# Designing a minibinder for ATP phosphoribosyltransferase

The target is ATP phosphoribosyltransferase from a Deltaproteobacteria bacterium, the enzyme that begins histidine biosynthesis. Its binding site combines a helical patch (Thr58, Tyr59, His62), greasy side chains (Leu39, Val40) and positively charged loop residues (Lys11, Arg37, Lys38, Arg52, Arg80).

Target sequence: MTRPIILAMPKGRILQEGAAVFARAGYDLSPVLGDSRKLVLECGPVRVLVLRSSDIATYVAHGAADAGIAGSDVLDEEGRDLFEPLDLGIGRCRMIVAERADARIDDRAQAHLRVATKYPRTTRAYLQRKGITAEVIKLSGAIELGPLTGLCDRIVDITQTGETLRQNGLIEIDTITEVSTRLVVNPARLKLDGERLGGMIEALERAVADKPV

Starting binder sequence: PLTAKEMLEYLENGLDFEYFLVDFVEYFLENSEEIEEFADKHNYEIVDFEDEEEERKFYVEFFKEKLQ

Predicted structure:
């Protein structure tokens, strides 16, 4: 029997939304939607690996998975050499800069600006484009606490509605980029198994075009 | 393909998962039920490991028990 396509997917809402997109493309991934704690799910021609979001690009880049779905925020930050043929249009949010609403900062007056983020590479590139000199502080979580505790002056983080920022007394001052879930494919596997992976890409392209999420 | 003994050796010597990831995934795919049963027995959620040290400790324990 032909080896199944190994597809890496993150647990949670994106798993559910991704399964719906794949279903419209003709790939029934319904086994991933159960209450099982299983991490490997057989879905006919596709075998799904359920991973942490942060591991997907690594698994695809090394060929441990043939393809995966991941947020463009993580993909752009990691900068791995992956083929991103398609925006799935799910998991939409934005990457923004925020500061305290009650301590607004004039960039020209601030001698030492500190920006906390879990996206240091993306943040440094943004600051360079804007001509802003700042210290970038990498945090793994609870980014919105940085300004409140005096760790930093601004944050770079993703947000969907902005509610968590407002609840913490923060205001958005700029949008760096729009974020959505992308299909990523191992370039070497695409060369070796281009018929099946190419077919999957084309089917997903049609599914996204017919019913934009 | 790596044996359970070779997997344990790599993990105990501190080799980053990234350097043997393909072999690890192949082992996992062939043995996922056994690994998942071990995780359930010891109240672990594999996707919920907080850091790489916790994840490494889990797999070291798994392979040690398997090799007894």
């Amino acid at each position: 029997m032909t080896r199944p396509i190994i597809l890496a997917m993150p647990k949670g809402r994106i798993l559910q939304e991704g399964a719906a997109v794949f279903a419209r493309a003709g790939y029934d991934l319904s086994p991933v939607l159960g209450d099982s704690r299983k991490l490997v799910l057989e879905c006919g021609p596709v075998r799904v690996l359920v991973l942490r979001s942060s591991d997907i690009a690594t698994y695809v880049a090394h060929g441990a998975a043939d393809a995966g779905i991941a947020g463009s925020d993580v993909l752009d930050e990691e900068g791995r050499d992956l083929f991103e043929p398609l925006d799935l249009g799910i998991g939409r949010c934005r990457m923004i800069v925020a500061e305290r609403a009650d301590a607004r900062i004039d960039d020209r007056a601030q001698a030492h600006l500190r920006v906390a983020t879990k996206y240091p590479r993306t943040t440094r590139a943004y600051l360079q484009r804007k001509g802003i000199t700042a210290e970038v502080i990498k945090l793994s979580g609870a980014i919105e606490l940085g300004p409140l505790t005096g760790l930093c002056d601004r944050i770079v983080d993703i947000t969907q509605t902005g509610e968590t920022l407002r609840q913490n007394g923060l205001i958005e001052i700029d949008t760096i980029t729009e974020v959505s879930t992308r299909l990523v494919v191992n370039p070497a596997r695409l060369k070796l198994d281009g018929e099946r992976l190419g077919g999957m890409i084309e089917a997903l392209e049609r599914a996204v075009a017919d019913k934009p999420v | 393909p790596l044996t359970a003994k070779e997997m344990l050796e790599y993990l105990e010597n501190g080799l980053d998962f990234e350097y043997f990831l393909v072999d690890f995934v192949e082992y996992f795919l062939e043995n996922s039920e056994e690994i998942e049963e071990f995780a359930d027995k010891h109240n672990y959620e594999i996707v919920d490991f907080e850091d790489e040290e916790e994840e490494r400790k889990f797999y070291v324990e798994f392979f040690k028990e398997k090799l007894q």

The 68-residue binder meets this site with its second helix, the following loop and the start of its third helix. All structures and binding outcomes here are computed, and none has been measured. Each variant changes the best binder so far, called the incumbent, and is compared with it.

## Tyr10Leu and Glu18Thr

The binder's Tyr10, in the first helix, has no lasting target contact. Its Glu18, in the second, lies against the target's Thr58, hydrogen-bonds to His62 and forms a salt bridge with Arg80. Does predicted binding go up, down or stay flat?

Down, and the incumbent stays. The variant has no reliable pose, so there are no new contacts to explain the decline or assign it to either change.

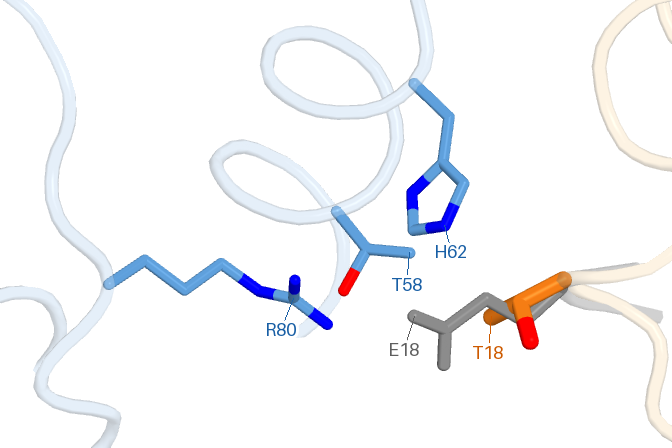
Glu18Thr near the target's Thr58, His62 and Arg80, with the old side chain gray, the new one orange and target residues blue. Throughout, dashed lines are the polar contacts of just the one model drawn; only those that persist from model to model count as bonds in the text.

## Leu29Met, Glu45Asp and Phe49Ile

The binder's helical Leu29 touches the target's Val40. In the binder's loop, Glu45 pairs with target Arg37, and Phe49 makes a backbone hydrogen bond to target Arg52. Is it true that variant and incumbent should bind about equally?

No, the variant is predicted to bind far better and becomes the incumbent. Met29 reaches the target's Ile6, Arg47 and Leu49 as well as Val40, Asp45 pairs with target Lys11, and Ile49 keeps the backbone bond. Flexible methionine may fill the largely greasy patch more fully, though the three changes share the credit.

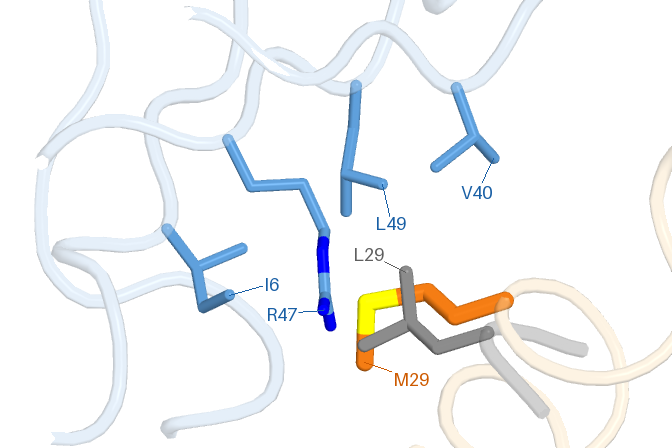
Leu29Met with the target's Ile6, Val40, Arg47 and Leu49.

## Val47Ala and Glu52Asp

The binder's loop residue Val47 rests on the target's Lys11, Leu39, Val50 and Leu51. Its Glu52, in the third helix, has no regular partner. Would you keep this variant or drop it?

Drop it, as predicted binding suffers. Ala47 only grazes the target, while Asp52 gains a salt bridge to target Arg52 and new backbone hydrogen bonds appear nearby. These mixed effects do not clearly explain the loss.

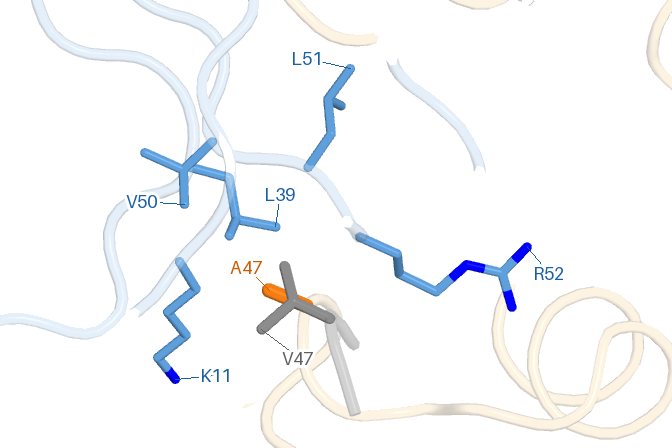
Val47Ala with the target's Lys11, Leu39, Val50, Leu51 and Arg52.

## Phe17Ile, Val47Ala and Glu61Ala

The binder's Phe17 and Glu61, in the second and third helices, make no consistent target contact, while Val47 sits against the target's Lys11, Leu39, Val50 and Leu51. What is the verdict?

Neutral in the prediction, so the incumbent stays. Ala47 touches only target Lys11, and the other two positions remain uninvolved. Valine's fuller packing appears dispensable in this combination.

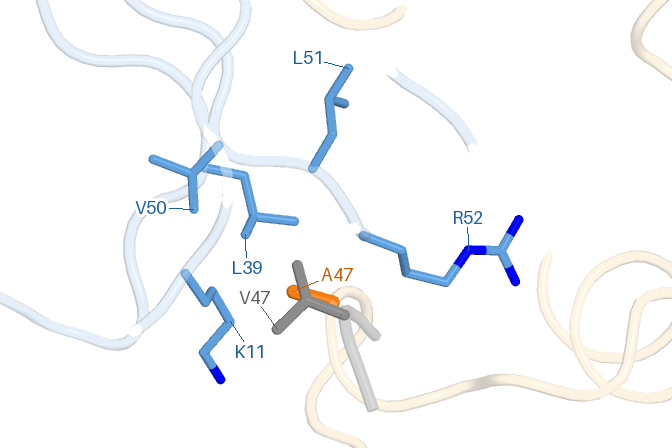
Val47Ala beside the target's Lys11, Leu39, Val50, Leu51 and Arg52.

## Val25Ile, Asp40Glu and Glu50Asp

On the binder's second helix, Val25 contacts the target's Tyr59 and Ala64, and Asp40 pairs with target Arg37. Its loop residue Glu50 brushes target Arg52 and Ser54. True or false: these changes weaken predicted binding?

True, and greatly, so they are discarded. No dependable pose emerges. Isoleucine might crowd a snug spot, but there are no contacts to confirm this.

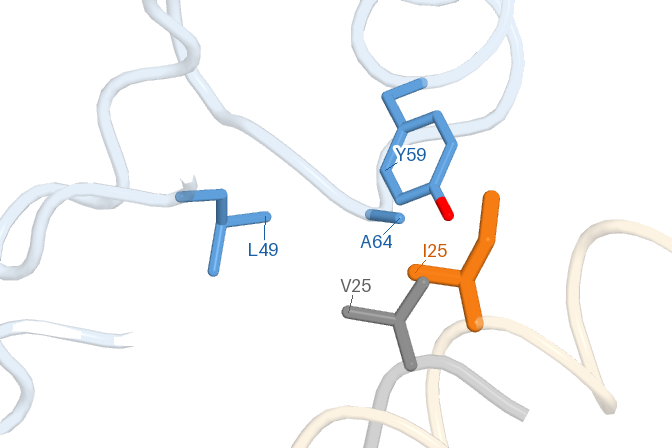
Val25Ile with the target's Leu49, Tyr59 and Ala64.

## Tyr44Lys and Asp48Glu

Both positions are in the binder's loop, and neither holds a steady target contact. Should this variant bind worse than the incumbent?

No, it is expected to bind better, and it takes over. Lys44 and Glu48 also stay clear of the target, so contacts do not explain the gain. An effect on loop shape is one possibility.

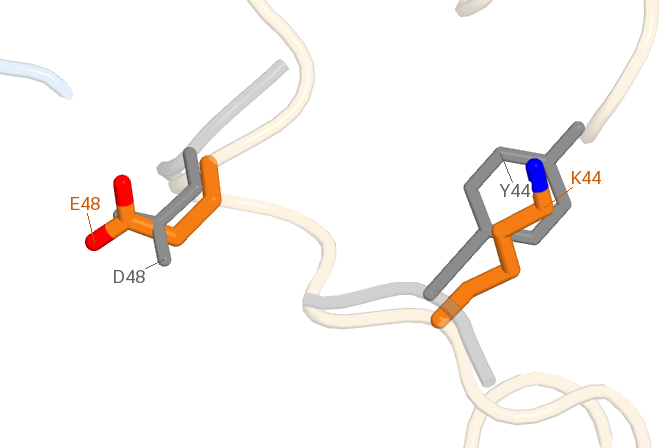
Asp48Glu and Tyr44Lys, with no target residue near enough to draw.

## Asn43Gly, Glu52Asp and Glu55Leu

The binder's Asn43, in the loop, and Glu52 have no regular target partners. Its Glu55, in the third helix, forms a salt bridge with target Arg52. Up, down or flat?

Up, by prediction, making this the new incumbent. Asp52 now supplies the salt bridge to target Arg52, while Leu55 and the binder's Val47 lie against that arginine. Gly43 makes no contact. Arginine has a charged tip on a hydrocarbon stem, so offering both an acid and greasy neighbors plausibly suits it.

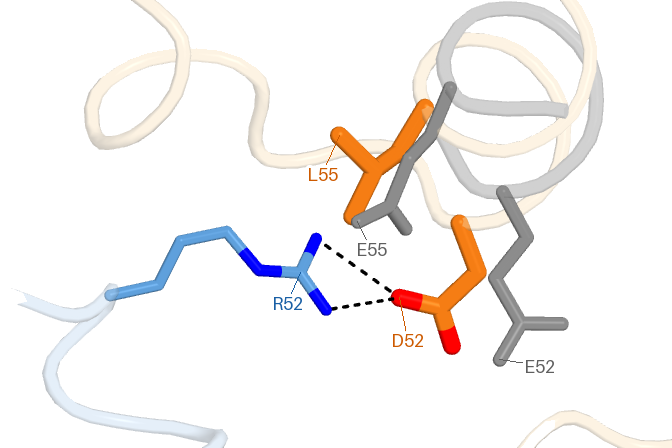
Glu55Leu and Glu52Asp with the target's Arg52.

## Leu21Arg and Val47Thr

The binder's Leu21, on the second helix, nestles among the target's Thr58, Tyr59, His62 and Ala64. Its Val47 now contacts target Lys11, Val50, Leu51 and Arg52. The claim is that predicted binding stays about equal: true or false?

False, it is far worse, and the incumbent stands. Arg21 still touches target Tyr59 and pairs with Asp55, but comes close to the like-charged Arg52. Thr47 loses contact with that same arginine. Repulsion and lost hydrophobic packing may both contribute.

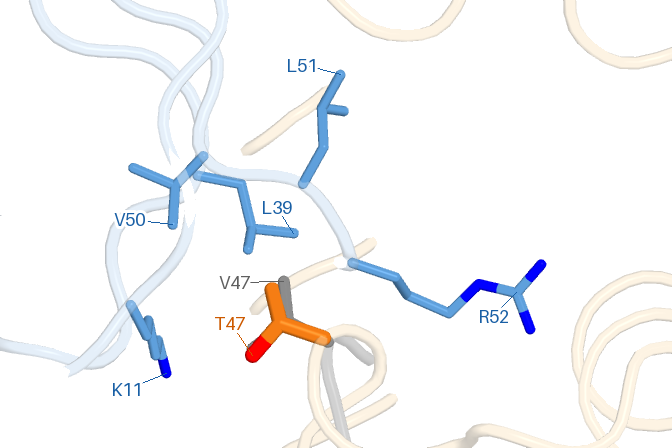
Val47Thr with the target's Lys11, Leu39, Val50, Leu51 and Arg52.

## Glu18Thr, Tyr19Gln and Asp40Glu

The binder's Glu18 engages the target's Thr58, His62 and Arg80, its neighbor Tyr19 has no stable contact, and Asp40 pairs with target Arg37. Keep or drop?

Either way, predicted binding is about the same, so the incumbent remains. Thr18 skims target Thr58, Gln19 skims His62, and Glu40 retains the Arg37 bridge. The binder's Leu21 loses some packing, perhaps offset by its Val22 meeting target His62 and its Glu50 pairing with target Lys118.

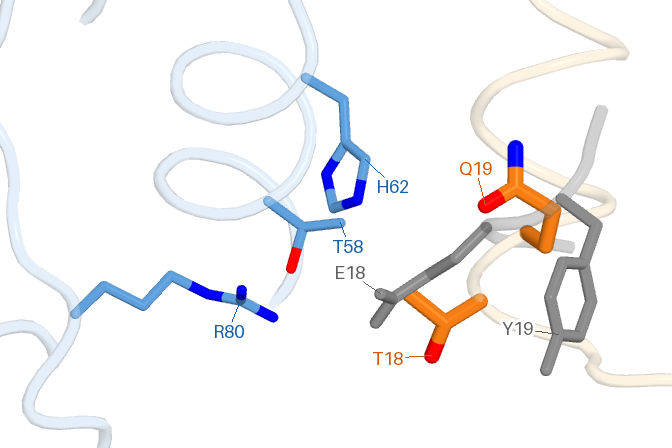
Glu18Thr and Tyr19Gln with the target's Thr58, His62 and Arg80.

## Glu18Thr, Asp40Glu and Ile46Pro

Here the binder's Glu18 (against target Thr58, His62 and Arg80) and Asp40 (paired with target Arg37) change alongside Ile46, a loop residue resting on target Leu39. What is the verdict?

Computed to be neutral, so nothing is carried forward. Thr18 leans on target His62, Glu40 keeps the Arg37 bridge, and Pro46 lightly touches Leu39 and Arg52. A new salt bridge from binder Glu36 to target Lys38 may compensate for the lost contacts.

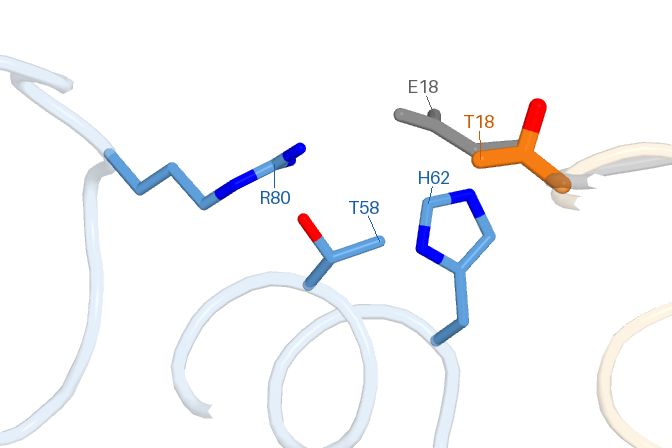
Glu18Thr beside the target's Thr58, His62 and Arg80.

## Glu18Arg and Ile49Lys

The binder's Glu18 bonds to the target's His62 and Arg80, and its Ile49 backbone bonds to target Arg52. True or false: this variant should be a weaker binder?

True, it is predicted to be weaker and is set aside. Arg18 bonds to the target's Asp55 and Ser54 backbone but approaches Arg52, and the binder's Leu21 loses much of its packing. Lys49 preserves the backbone bond. Added positive charge probably fits poorly among the target's arginines.

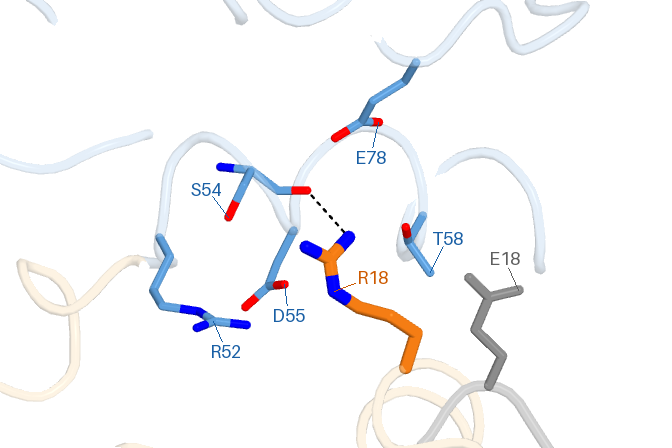
Glu18Arg, with the old binder laid onto the new pose, near the target's Arg52, Ser54, Asp55, Thr58 and Glu78.

## Phe28Leu, Glu36Arg and Asp45Trp

On the binder's second helix, Phe28 covers the target's Leu39 and Val40, while Glu36 touches target Lys38 and hydrogen-bonds to the Leu39 backbone. The binder's Asp45 pairs with target Lys11. Should we expect worse binding?

Yes, far worse in the prediction, and the incumbent stays. Leu28 reaches only target Leu39, Arg36 lies against Arg37 and Lys38 without the hydrogen bond, and Trp45 rests on Arg37 with no salt bridge. Removing acids beside these basic residues is a likely cost, as is the smaller side chain at position 28.

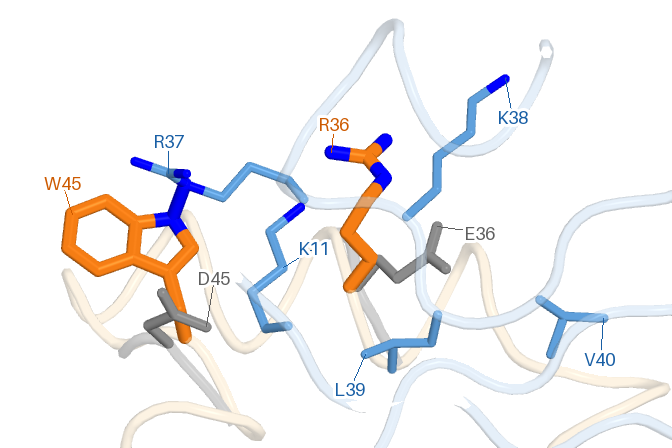
Glu36Arg and Asp45Trp with the target's Lys11, Arg37, Lys38, Leu39 and Val40.

## Met29Leu, Asp45Glu and Leu55Glu

These changes restore starting residues. The binder's Met29 spans the target's Ile6, Val40, Arg47 and Leu49, its Asp45 pairs with target Lys11, and its Leu55 lies on target Arg52. Up, down or flat?

Sharply down in predicted binding, so the reversions are rejected. Leu29 touches only target Val40, and Glu45 has no steady partner. Glu55 pairs with target Arg52 but sits near the like-charged Asp55. The result supports the incumbent's three residues as a group.

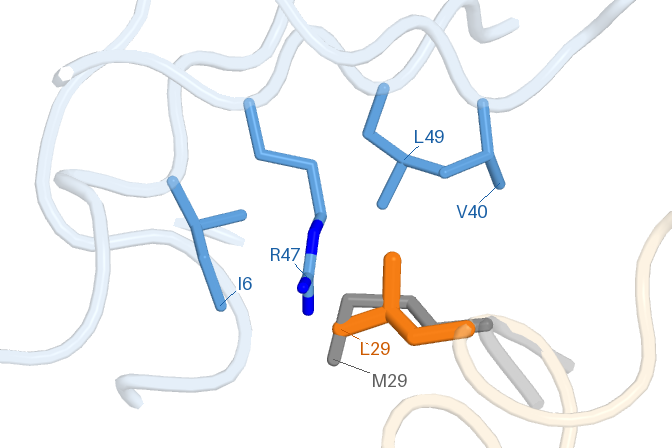
Met29Leu with the target's Ile6, Val40, Arg47 and Leu49.

## Glu18Asp, Phe24Gln and Val47Phe

The binder's Glu18 engages target Thr58, His62 and Arg80, its helical Phe24 brushes target Tyr59, and its Val47 meets target Lys11, Val50, Leu51 and Arg52. Do variant and incumbent bind about equally in the model?

No, the variant is computed to bind far worse and is dropped. Asp18 hardly reaches the target, Gln24 has no lasting contact, and Phe47 adds target Leu39. The pose shifts, and the binder's Leu21 leaves target Thr58, Tyr59 and His62. The bulky ring may be displacing the binder.

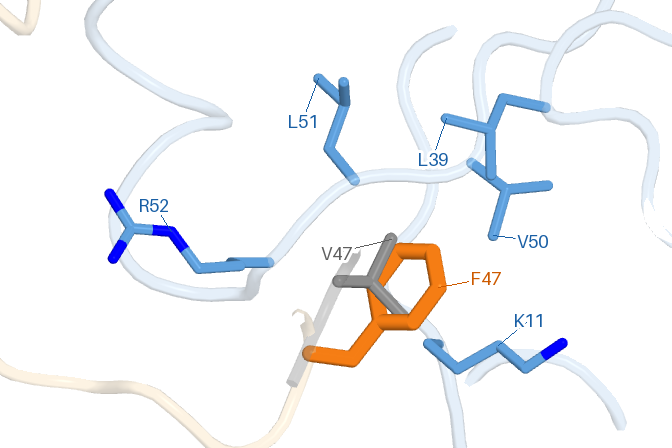
Val47Phe with the target's Lys11, Leu39, Val50, Leu51 and Arg52.

## Glu18Thr and Val47Ala

The binder's Glu18 bonds to target His62 and Arg80, and its Val47 packs against target Lys11, Val50, Leu51 and Arg52. Would you keep this pair of changes?

Either choice gives about the same predicted binding, and the incumbent holds. Thr18 touches only target His62, and Ala47 only Lys11. The binder's Glu36 gains a hydrogen bond to the target's Val40 backbone, which may help, but neither original side chain seems essential.

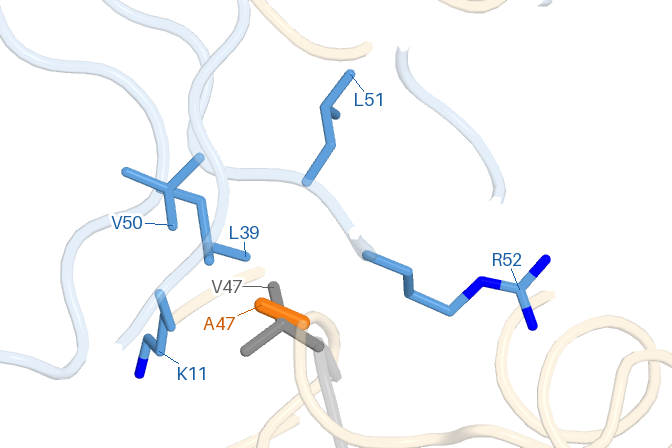
Val47Ala near the target's Lys11, Leu39, Val50, Leu51 and Arg52.

## Glu18Asp and Val47Phe

The binder again gives up Glu18, against target Thr58, His62 and Arg80, and Val47, against target Lys11, Val50, Leu51 and Arg52. Phe24 stays this time. What is the verdict?

Strongly detrimental to predicted binding, so the incumbent stays. Asp18 keeps the bridge to target Arg80 but loses the His62 hydrogen bond, while Phe47 trades target Arg52 for Leu39. Since threonine can do without that bond, phenylalanine's bulk is the likelier problem, although the two changes are never separated.

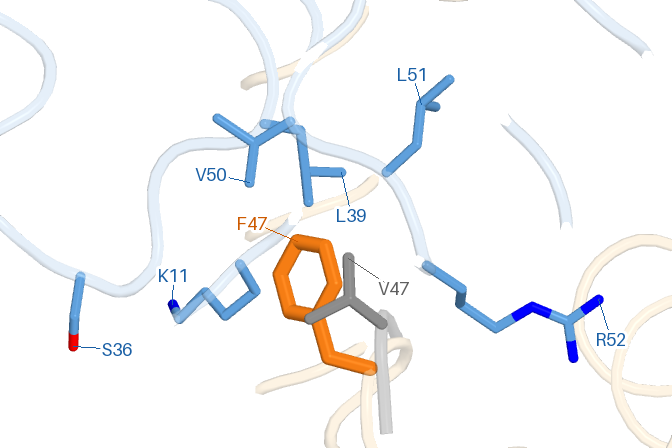
Val47Phe with the target's Lys11, Ser36, Leu39, Val50, Leu51 and Arg52.

## The resulting design

The best design carries Leu29Met, Asn43Gly, Tyr44Lys, Glu45Asp, Asp48Glu, Phe49Ile, Glu52Asp and Glu55Leu. It is predicted to bind far better than the start, with a confidently modelled interface.

Final binder sequence: PLTAKEMLEYLENGLDFEYFLVDFVEYFMENSEEIEEFADKHGKDIVEIEDDEELRKFYVEFFKEKLQ

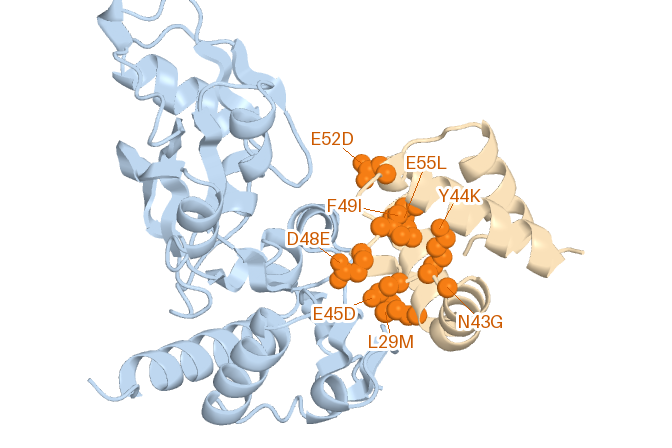
The final complex, with the target pale blue, the binder pale orange and side chains that differ from the start as orange spheres.

## What does this target want from a binder?

The predictions favor a hydrophobic face on the binder's second helix. Leu21 and Val25 cover the target's Tyr59 and Ala64, Phe28 covers its Leu39 and Val40, and long, flexible Met29 extends to its Ile6 and Leu49.

Around that face they favor acids: binder Glu36 by target Lys38, Asp or Glu at binder position 40 for target Arg37, and binder Asp45 for target Lys11. The target's Arg52 appears best served by the binder's Asp52, a greasy Leu55 and backbone hydrogen bonds from the loop. That loop also does well with Gly43, Lys44 and Glu48, for reasons the contacts leave open.

Binder position 18 can often take threonine in place of glutamate, and position 47 suits valine and sometimes alanine. The predictions disfavor arginine at binder positions 18, 21 and 36, and Phe47 combined with Asp18. Because every variant combines changes, these preferences are inferences from groups of changes.